Engineer: The target is a cupin domain protein from Solibacillus, possibly one domain of a longer chain, and the binder is a 78-residue minibinder.

Target sequence: MQLLNFTKDKAKPVLNYNSIFTTYNKIIKTETPTNFGFIYVEANGLVGRHEAPVPQLFIVIEGEGWVQGKSDEKVKLQMGEAVLWEKGESHVCGSQKGFTAIVIQSVELQI

Starting binder sequence: SASVLNPRQMHYALKAIIAASKRLARQKGDTSAESQRSIDRMQALADQAGAAKTSGERRALMKQYFRTLRDMVARRKQ

Co-folded model of the target and the binder:
Amino acid sequence: MQLLNFTKDKAKPVLNYNSIFTTYNKIIKTETPTNFGFIYVEANGLVGRHEAPVPQLFIVIEGEGWVQGKSDEKVKLQMGEAVLWEKGESHVCGSQKGFTAIVIQSVELQI
Amino acid sequence: SASVLNPRQMHYALKAIIAASKRLARQKGDTSAESQRSIDRMQALADQAGAAKTSGERRALMKQYFRTLRDMVARRKQ
């Protein structure tokens, strides 16, 4: 998992070439499938561990929950918080109280 | 390792969602004033959230942003 670097200085070809949603060219050039939707995890719900087939941005928009990558550390996320999973990154998430999240998946989210 | 987006990264994510929403509207030929007002409101809320002085203020603005997005998406699925 890597941080998205959104500064204009870091938007150059090394980082920004694979960052999406922040540049005009990225929108014009996206002919690859992009999955954009909402996932709803109910109370005591779980999205079972699996690998991200492409880079995936995961944004909690209501409620709260936890996410876990390869380490044993669960990272709590509440409304307005997000993570980026890289291609191939194993992850699992769940919630005691439930949450709604936006999921964006695209090969153009690569570093 | 898991990495939670900081406020600056979140601001750019909110702007990226607006760009995607505009692209989807163009692909579907949606020229409605209601869709444009929703997109304009999302832009204003994202800018206000980016300028927010406290995390509480930022979160409240983001809540309104996400509500606007959900309402716009629900209208298009009728």
């Amino acid at each position: 998992m890597q941080l998205l670097n959104f500064t204009k200085d870091k938007a150059k070809p090394v980082l920004n070439y694979n960052s999406i949603f922040t540049t005009y060219n990225k929108i014009i050039k996206t002919e690859t499938p992009t999955n954009f939707g909402f996932i709803y995890v109910e109370a005591n719900g779980l999205v079972g561990r699996h690998e991200a087939p492409v880079p995936q941005l995961f944004i909690v928009i209501e409620g709260e929950g936890w996410v876990q990558g390869k380490s044993d550390e669960k990272v709590k996320l509440q409304m307005g918080e997000a993570v980026l999973w890289e291609k191939g990154e194993s992850h699992v998430c769940g919630s005691q109280k439930g949450f709604t999240a936006i999921v964006i998946q695209s090969v153009e989210l690569q570093i | 390792s898991a990495s939670v987006l900081n406020p600056r990264q979140m601001h750019y994510a909110l702007k990226a969602i607006i760009a995607a929403s505009k692209r989807l509207a163009r692909q579907k030929g949606d020229t409605s004033a209601e869709s444009q007002r929703s997109i304009d409101r999302m832009q204003a809320l994202a800018d206000q959230a980016g300028a927010a002085k406290t995390s509480g203020e930022r979160r409240a603005l983001m809540k309104q942003y996400f509500r606007t997005l959900r309402d716009m998406v629900a209208r298009r699925k009728q």

What is the site like?

Analyst: It is mostly beta strands, with a hydrophobic surface that includes the target's Phe36, Phe38, Ile59, Ile61, Ile102 and Ile104, and acidic Glu62 and Glu81 nearby. The binder's first and third helices cover it, while its N-terminal loop runs along the target strand around Ala82. These structures and all effects on binding are a prediction model's plausible estimates, with nothing measured.

Engineer: Taking the start as the baseline, what does Tyr12Lys do in the first helix?

Analyst: It is predicted to be beneficial and is carried forward. The tyrosine rests against the target's Phe6, whereas the lysine meets the target's Ile111, as the binder's Leu5 now does too. A flexible, positive side chain may suit the target's C-terminal end better than a rigid ring.

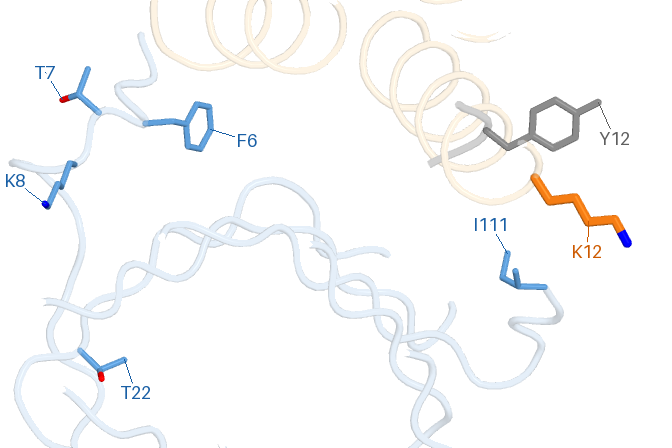
Tyr12Lys is shown with the old side chain in gray, the new one in orange, and target residues, including Phe6 and Ile111, in blue. The close-ups each come from a single predicted structure, whose polar contacts are dashed; the text goes by what most predictions agree on, which may be fewer bonds.

Engineer: What about Arg59Met, in the third helix?

Analyst: That is computed to be strongly unfavorable, so the baseline stays. The arginine lies against the target's Gln78 and hydrogen-bonds to it and to the backbone of Met79. Methionine cannot donate those bonds, which may be why the model finds no reliable bound arrangement.

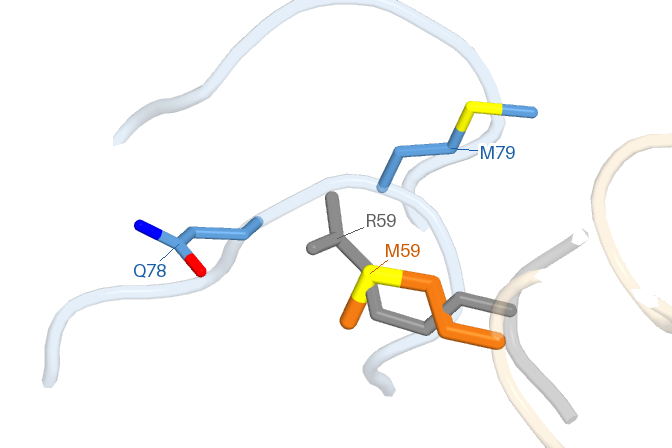
Arg59Met is shown beside the target's Gln78 and Met79.

Engineer: And Arg59Ile at the same position?

Analyst: This candidate is far less likely to bind, by the model, and is dropped. Its placement is again uncertain. With both a flexible and a branched hydrophobic residue faring badly, arginine's charged, hydrogen-bonding tip is probably what matters.

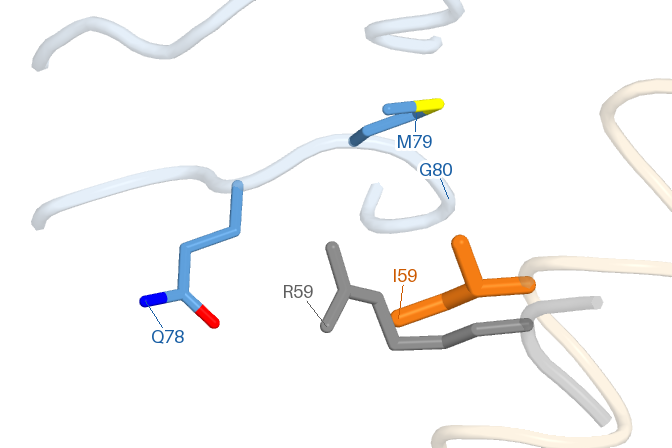
Arg59Ile appears with the target's Gln78, Met79 and Gly80.

Engineer: How does Ser3Lys fare in the N-terminal loop?

Analyst: The candidate is expected to be a stronger binder and becomes the baseline. Serine only grazes the target's Ala82, Val83 and Leu84, while lysine makes a backbone-to-backbone hydrogen bond with Leu84. The side chain must influence that bond indirectly, perhaps through attraction to the target's nearby Glu86.

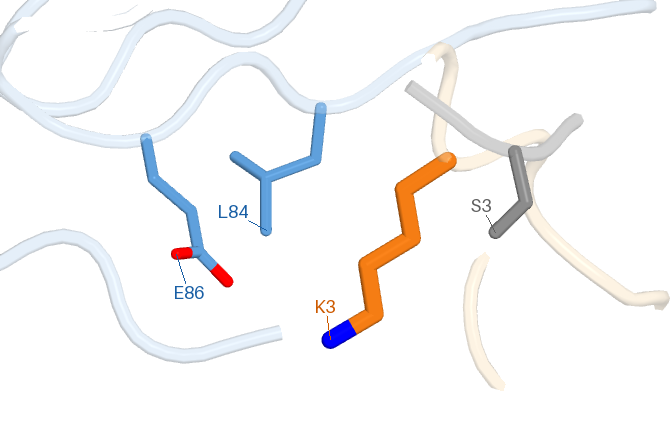
Ser3Lys is drawn with the target's Leu84 and Glu86.

Engineer: Suppose that position changes again, with Lys3Met.

Analyst: The edit is predicted to be highly deleterious, so lysine stays. Methionine keeps the backbone bond to the target's Leu84 and adds contact with Trp85, and the binder's Lys77 reaches the target's Asn5. Those gains don't explain the result, though the lost positive charge might.

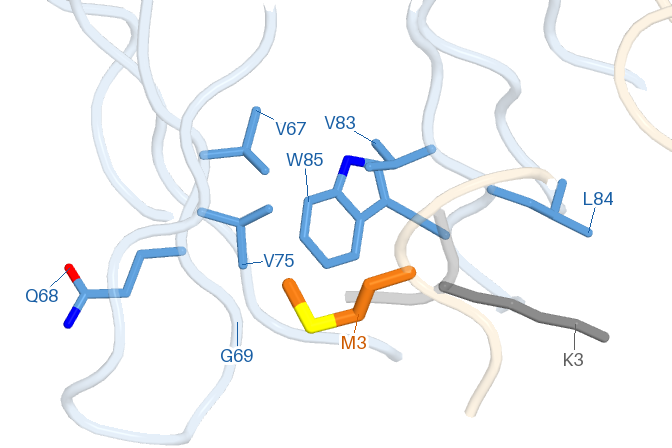
Lys3Met is shown among target residues including Val75, Leu84 and Trp85.

Engineer: What happens with Met10His in the first helix?

Analyst: A much weaker binder is expected, and the edit is left out. Methionine nestles against the target's Ile59, Glu81 and Ala82; with histidine, the model cannot place the binder convincingly. A shorter, polar ring probably fits poorly where a pliable hydrophobic chain lies.

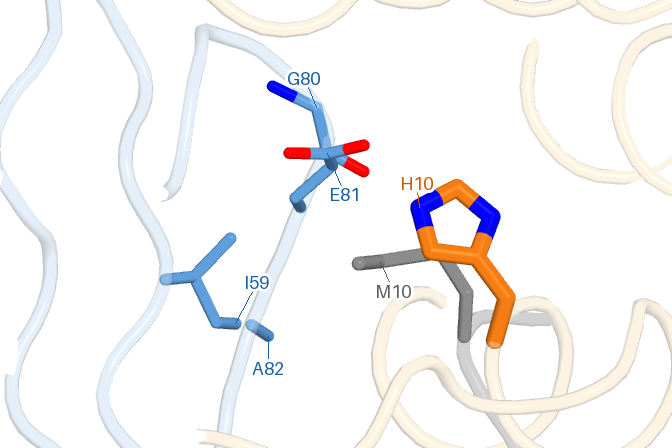
Met10His is laid onto the baseline's pose near the target's Ile59, Glu81 and Ala82.

Engineer: And Phe66Tyr in the third helix?

Analyst: It is computed to be very unfavorable, so phenylalanine remains. That ring sits among the target's Ile59, Ile61, Met79 and Ile102, and tyrosine yields no dependable complex. The only addition is a hydroxyl, which presumably lacks room or a hydrogen-bonding partner in this greasy patch.

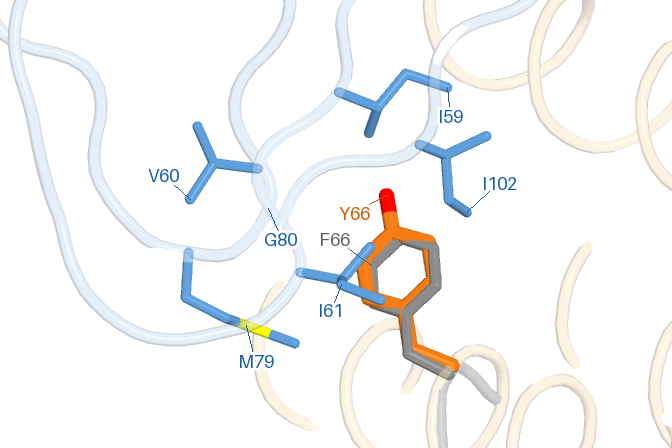
Phe66Tyr appears with the target's Ile59, Ile61, Met79 and Ile102.

Engineer: What does Ala20Leu do in the first helix?

Analyst: It makes the design more likely to bind, by the model, and joins the baseline. Alanine hardly reaches the target's Ile28, whereas leucine presses against Thr34, Phe36 and Ile104. The larger side chain seems to fill unused space over the target's hydrophobic strands.

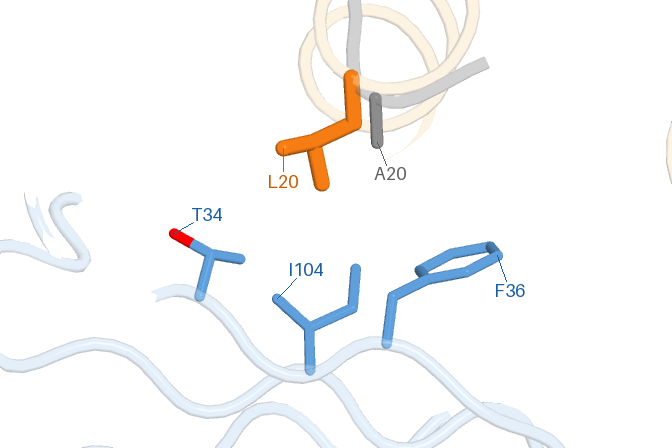
Ala20Leu is shown with the target's Thr34, Phe36 and Ile104.

Engineer: Back in the loop, how about Val4Ser?

Analyst: That is predicted to be deleterious and is not kept. Valine brushes the target's Val75, Leu77, Ala82 and Val83, and serine only Leu77 and Ala82. Next door, the binder's Lys3 loses both its backbone bond to the target's Leu84 and the salt bridge it makes with Glu86 in the baseline. Valine favors extended backbones, so it may keep the loop aligned.

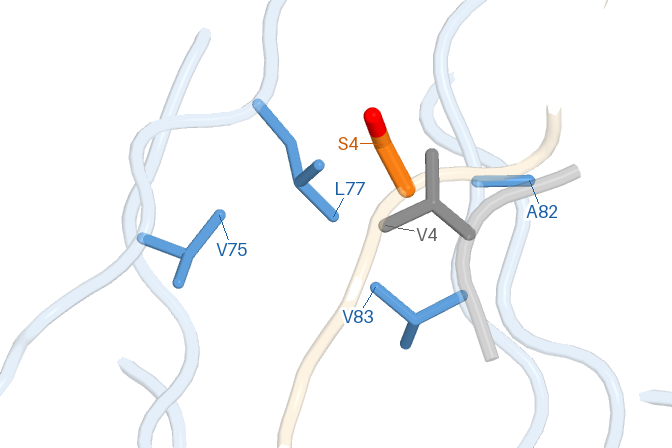
Val4Ser is drawn beside the target's Val75, Leu77, Ala82 and Val83.

Engineer: What about Ala16Ile in the first helix together with Arg76Val in the third?

Analyst: The pair is computed to be favorable, and both enter the baseline. Alanine has no stable contact, while isoleucine lightly touches the target's Ile104, Leu109, Gln110 and Ile111. Binder position 76 makes no lasting contact either way. Elsewhere, the binder's Leu5, Met10 and Leu24 gain contact with the target's Leu84, Ile59 and Ile28, respectively. That suggests snugger seating, but neither edit can be credited alone.

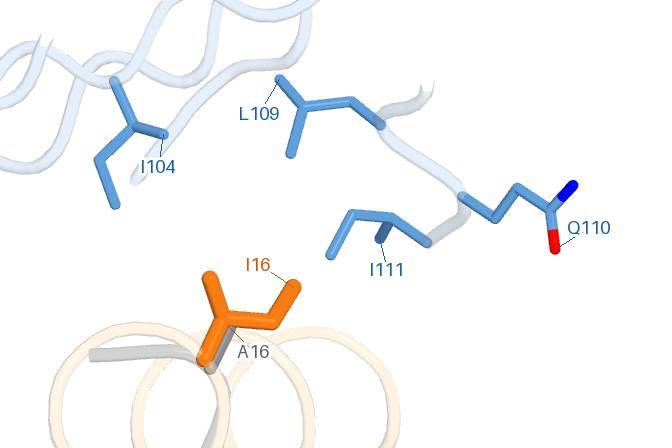
Ala16Ile is shown near the target's Ile104, Leu109, Gln110 and Ile111, with the old binder laid onto the new pose.

Engineer: How does Arg59Lys compare with that baseline?

Analyst: It is predicted to be neutral, and arginine stays. In this baseline arginine only skims the target's Gln78 and Met79; lysine hydrogen-bonds to Gln78 and forms a salt bridge with Glu81. Set beside methionine and isoleucine, this suggests the position needs a positive, polar tip, which either residue supplies.

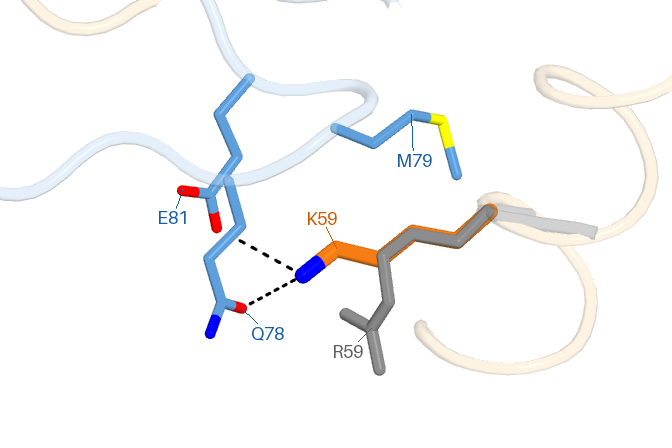
Arg59Lys appears with the target's Gln78, Met79 and Glu81.

Engineer: And Val4Asn in the loop combined with Ile17Tyr in the first helix?

Analyst: This candidate is expected to be a far weaker binder and is set aside. Valine's contacts are light, but isoleucine fits against the target's Phe36, Ile102 and Ile104. With both replaced, no trustworthy complex emerges. Tyrosine may crowd that patch, asparagine may unsettle the loop, or both.

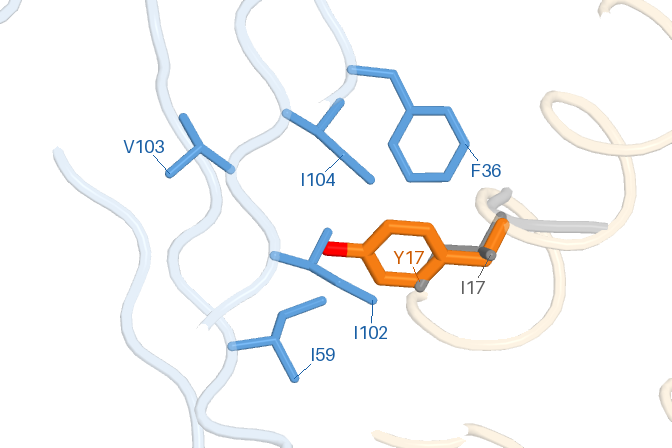
Ile17Tyr is laid onto the baseline's pose by the target's Phe36, Ile102 and Ile104.

Engineer: What does His11Tyr change in the first helix?

Analyst: The design is about as likely to bind as before, by the model, so the baseline holds. Neither ring engages the target consistently, which probably explains the indifference.

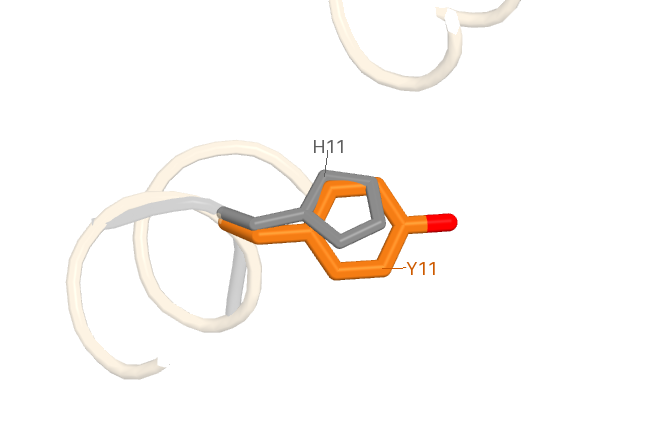
His11Tyr is shown with no target residue close enough to draw.

Engineer: And Arg67Asn in the third helix?

Analyst: It is predicted to be neutral and is not adopted. Neither side chain has a persistent partner on the target. The binder's Lys77 loses contact with the target's Ile27, apparently at little cost.

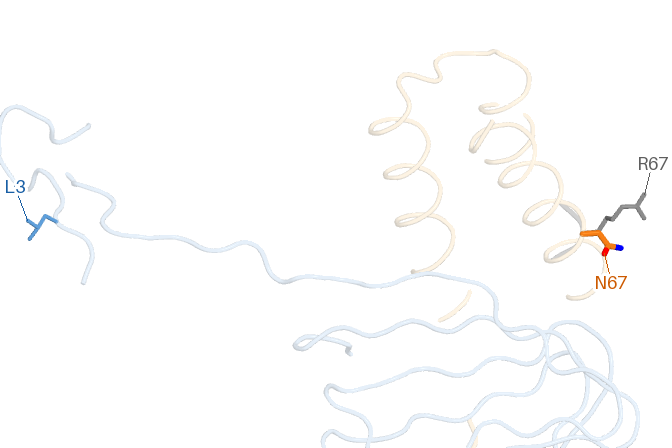
Arg67Asn is drawn with the target's Leu3.

Engineer: What comes of Leu5Gln in the loop plus Arg70Lys in the third helix?

Analyst: Together they are computed to be strongly unfavorable, and neither is kept. Leucine contacts the target's Leu57, Ala82, Val83 and Leu84 and pairs its backbone with Ala82; glutamine loses all of this. The binder's Ala2 also leaves the target's Trp85, and its Lys3 releases the target's Leu84 and Glu86, although its Ser1 picks up the target's Trp85 and Glu89. Lysine at binder position 70 preserves arginine's contacts with the target's Phe38 and Ile61 and the salt bridge to Glu62. The loop edit is thus the likelier cause, though no candidate isolates it.

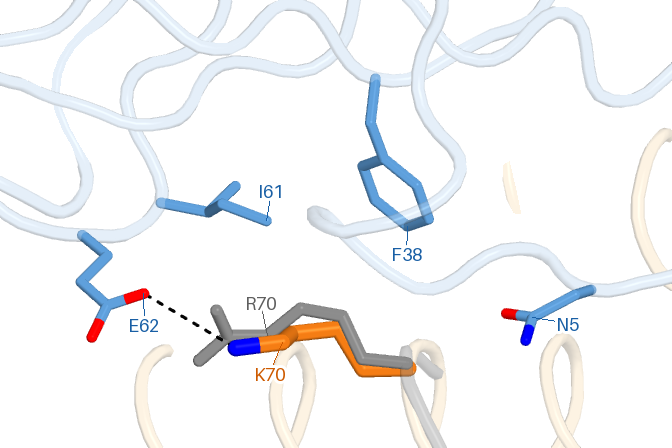
Arg70Lys appears beside the target's Phe38, Ile61 and Glu62.

Engineer: How about Ser1His at the binder's N-terminus?

Analyst: The candidate is expected to bind about equally well, so serine stays. Serine grazes the target's Ser71 and Glu89, and histidine only Glu89. The binder's Leu5 loses contact with the target's Leu84 without evident penalty.

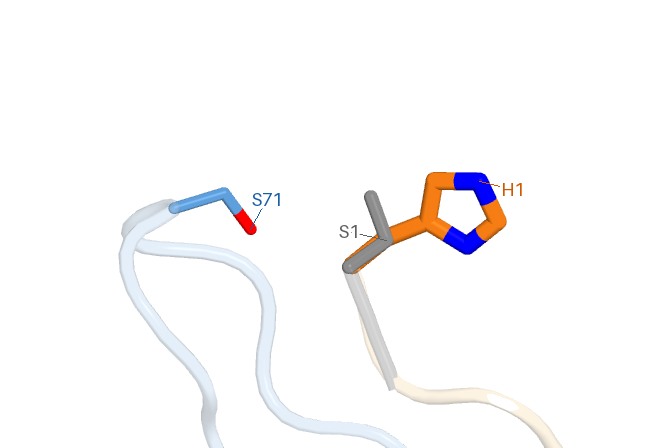
Ser1His is shown with the target's Ser71.

Engineer: What about Lys77Asn in the third helix?

Analyst: A neutral effect is predicted, leaving the baseline as it is. Lysine hydrogen-bonds to the target's Asn25 and the backbone of Lys26, and leans on Ile27. Asparagine meets the target's Phe6 instead. Hydrogen bonds at an interface's rim compete with water, so these may be worth little.

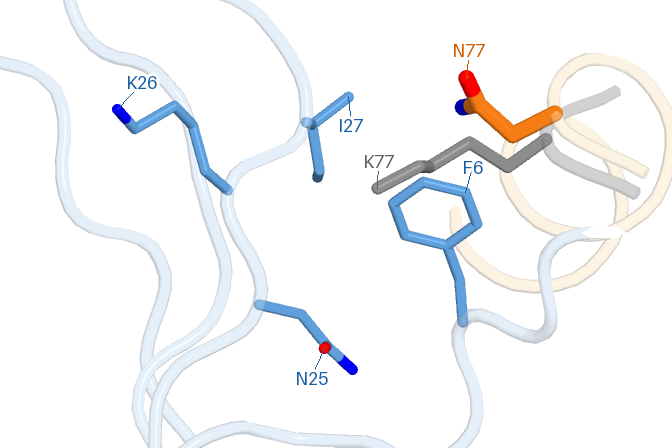
Lys77Asn is drawn with the target's Phe6, Asn25, Lys26 and Ile27.

Engineer: And Lys12Glu with Ile17Lys, both in the first helix?

Analyst: By the model, that candidate is far less likely to bind, and it is dropped. In the baseline, the lysine touches the target's Ile111 and the isoleucine covers Phe36, Ile102 and Ile104; the candidate has no reliable placement. Burying a charge on that patch is probably costly, but the charge reversal at binder position 12 could also contribute.

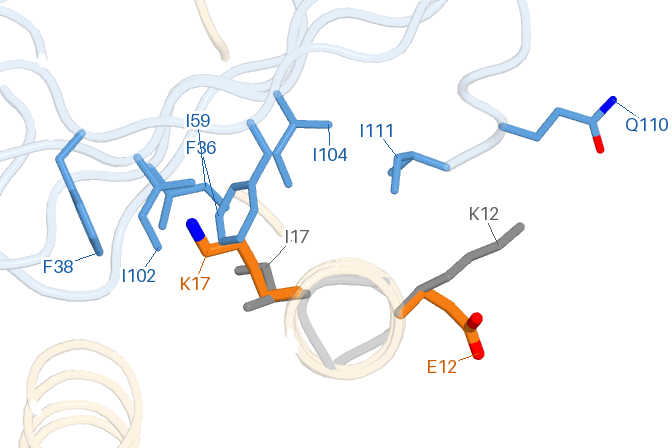
Ile17Lys and Lys12Glu are laid onto the baseline's pose near the target's Phe36, Ile102, Ile104 and Ile111.

Engineer: Which design is best overall?

Analyst: The baseline carrying Ser3Lys, Tyr12Lys, Ala16Ile, Ala20Leu and Arg76Val. It is expected to be a far stronger binder than the start, and its interface is predicted with confidence.

Final binder sequence: SAKVLNPRQMHKALKIIIALSKRLARQKGDTSAESQRSIDRMQALADQAGAAKTSGERRALMKQYFRTLRDMVARVKQ

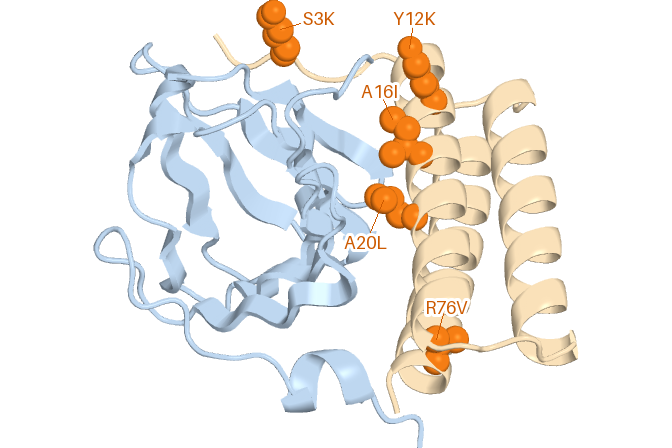
The whole final complex is shown with the target in pale blue, the binder in pale orange, and side chains that differ from the start as orange spheres.

Engineer: So what does this target want from a binder?

Analyst: The predictions favor well-fitted hydrophobic side chains over its strands: the binder's Met10 and Phe66 around the target's Ile59, and the binder's Ile17 and Leu20 over the target's Phe36 and Ile104. They also favor an extended loop in which the binder's Lys3 and Leu5 pair backbones with the target's Leu84 and Ala82, apparently supported by the binder's Val4.

Around that core, the model prefers lysine at binder positions 3 and 12, and arginine or lysine at 59, while the binder's Arg70 pairs with the target's Glu62. Binder positions 1, 11, 67 and 77 tolerate the edits tried.

The predictions argue against polar groups at binder positions 10 and 66, serine at 4, and hydrophobic replacements for the charges at 3 and 59. Polar residues at 5 and 17 also look risky, though that evidence comes only from paired edits.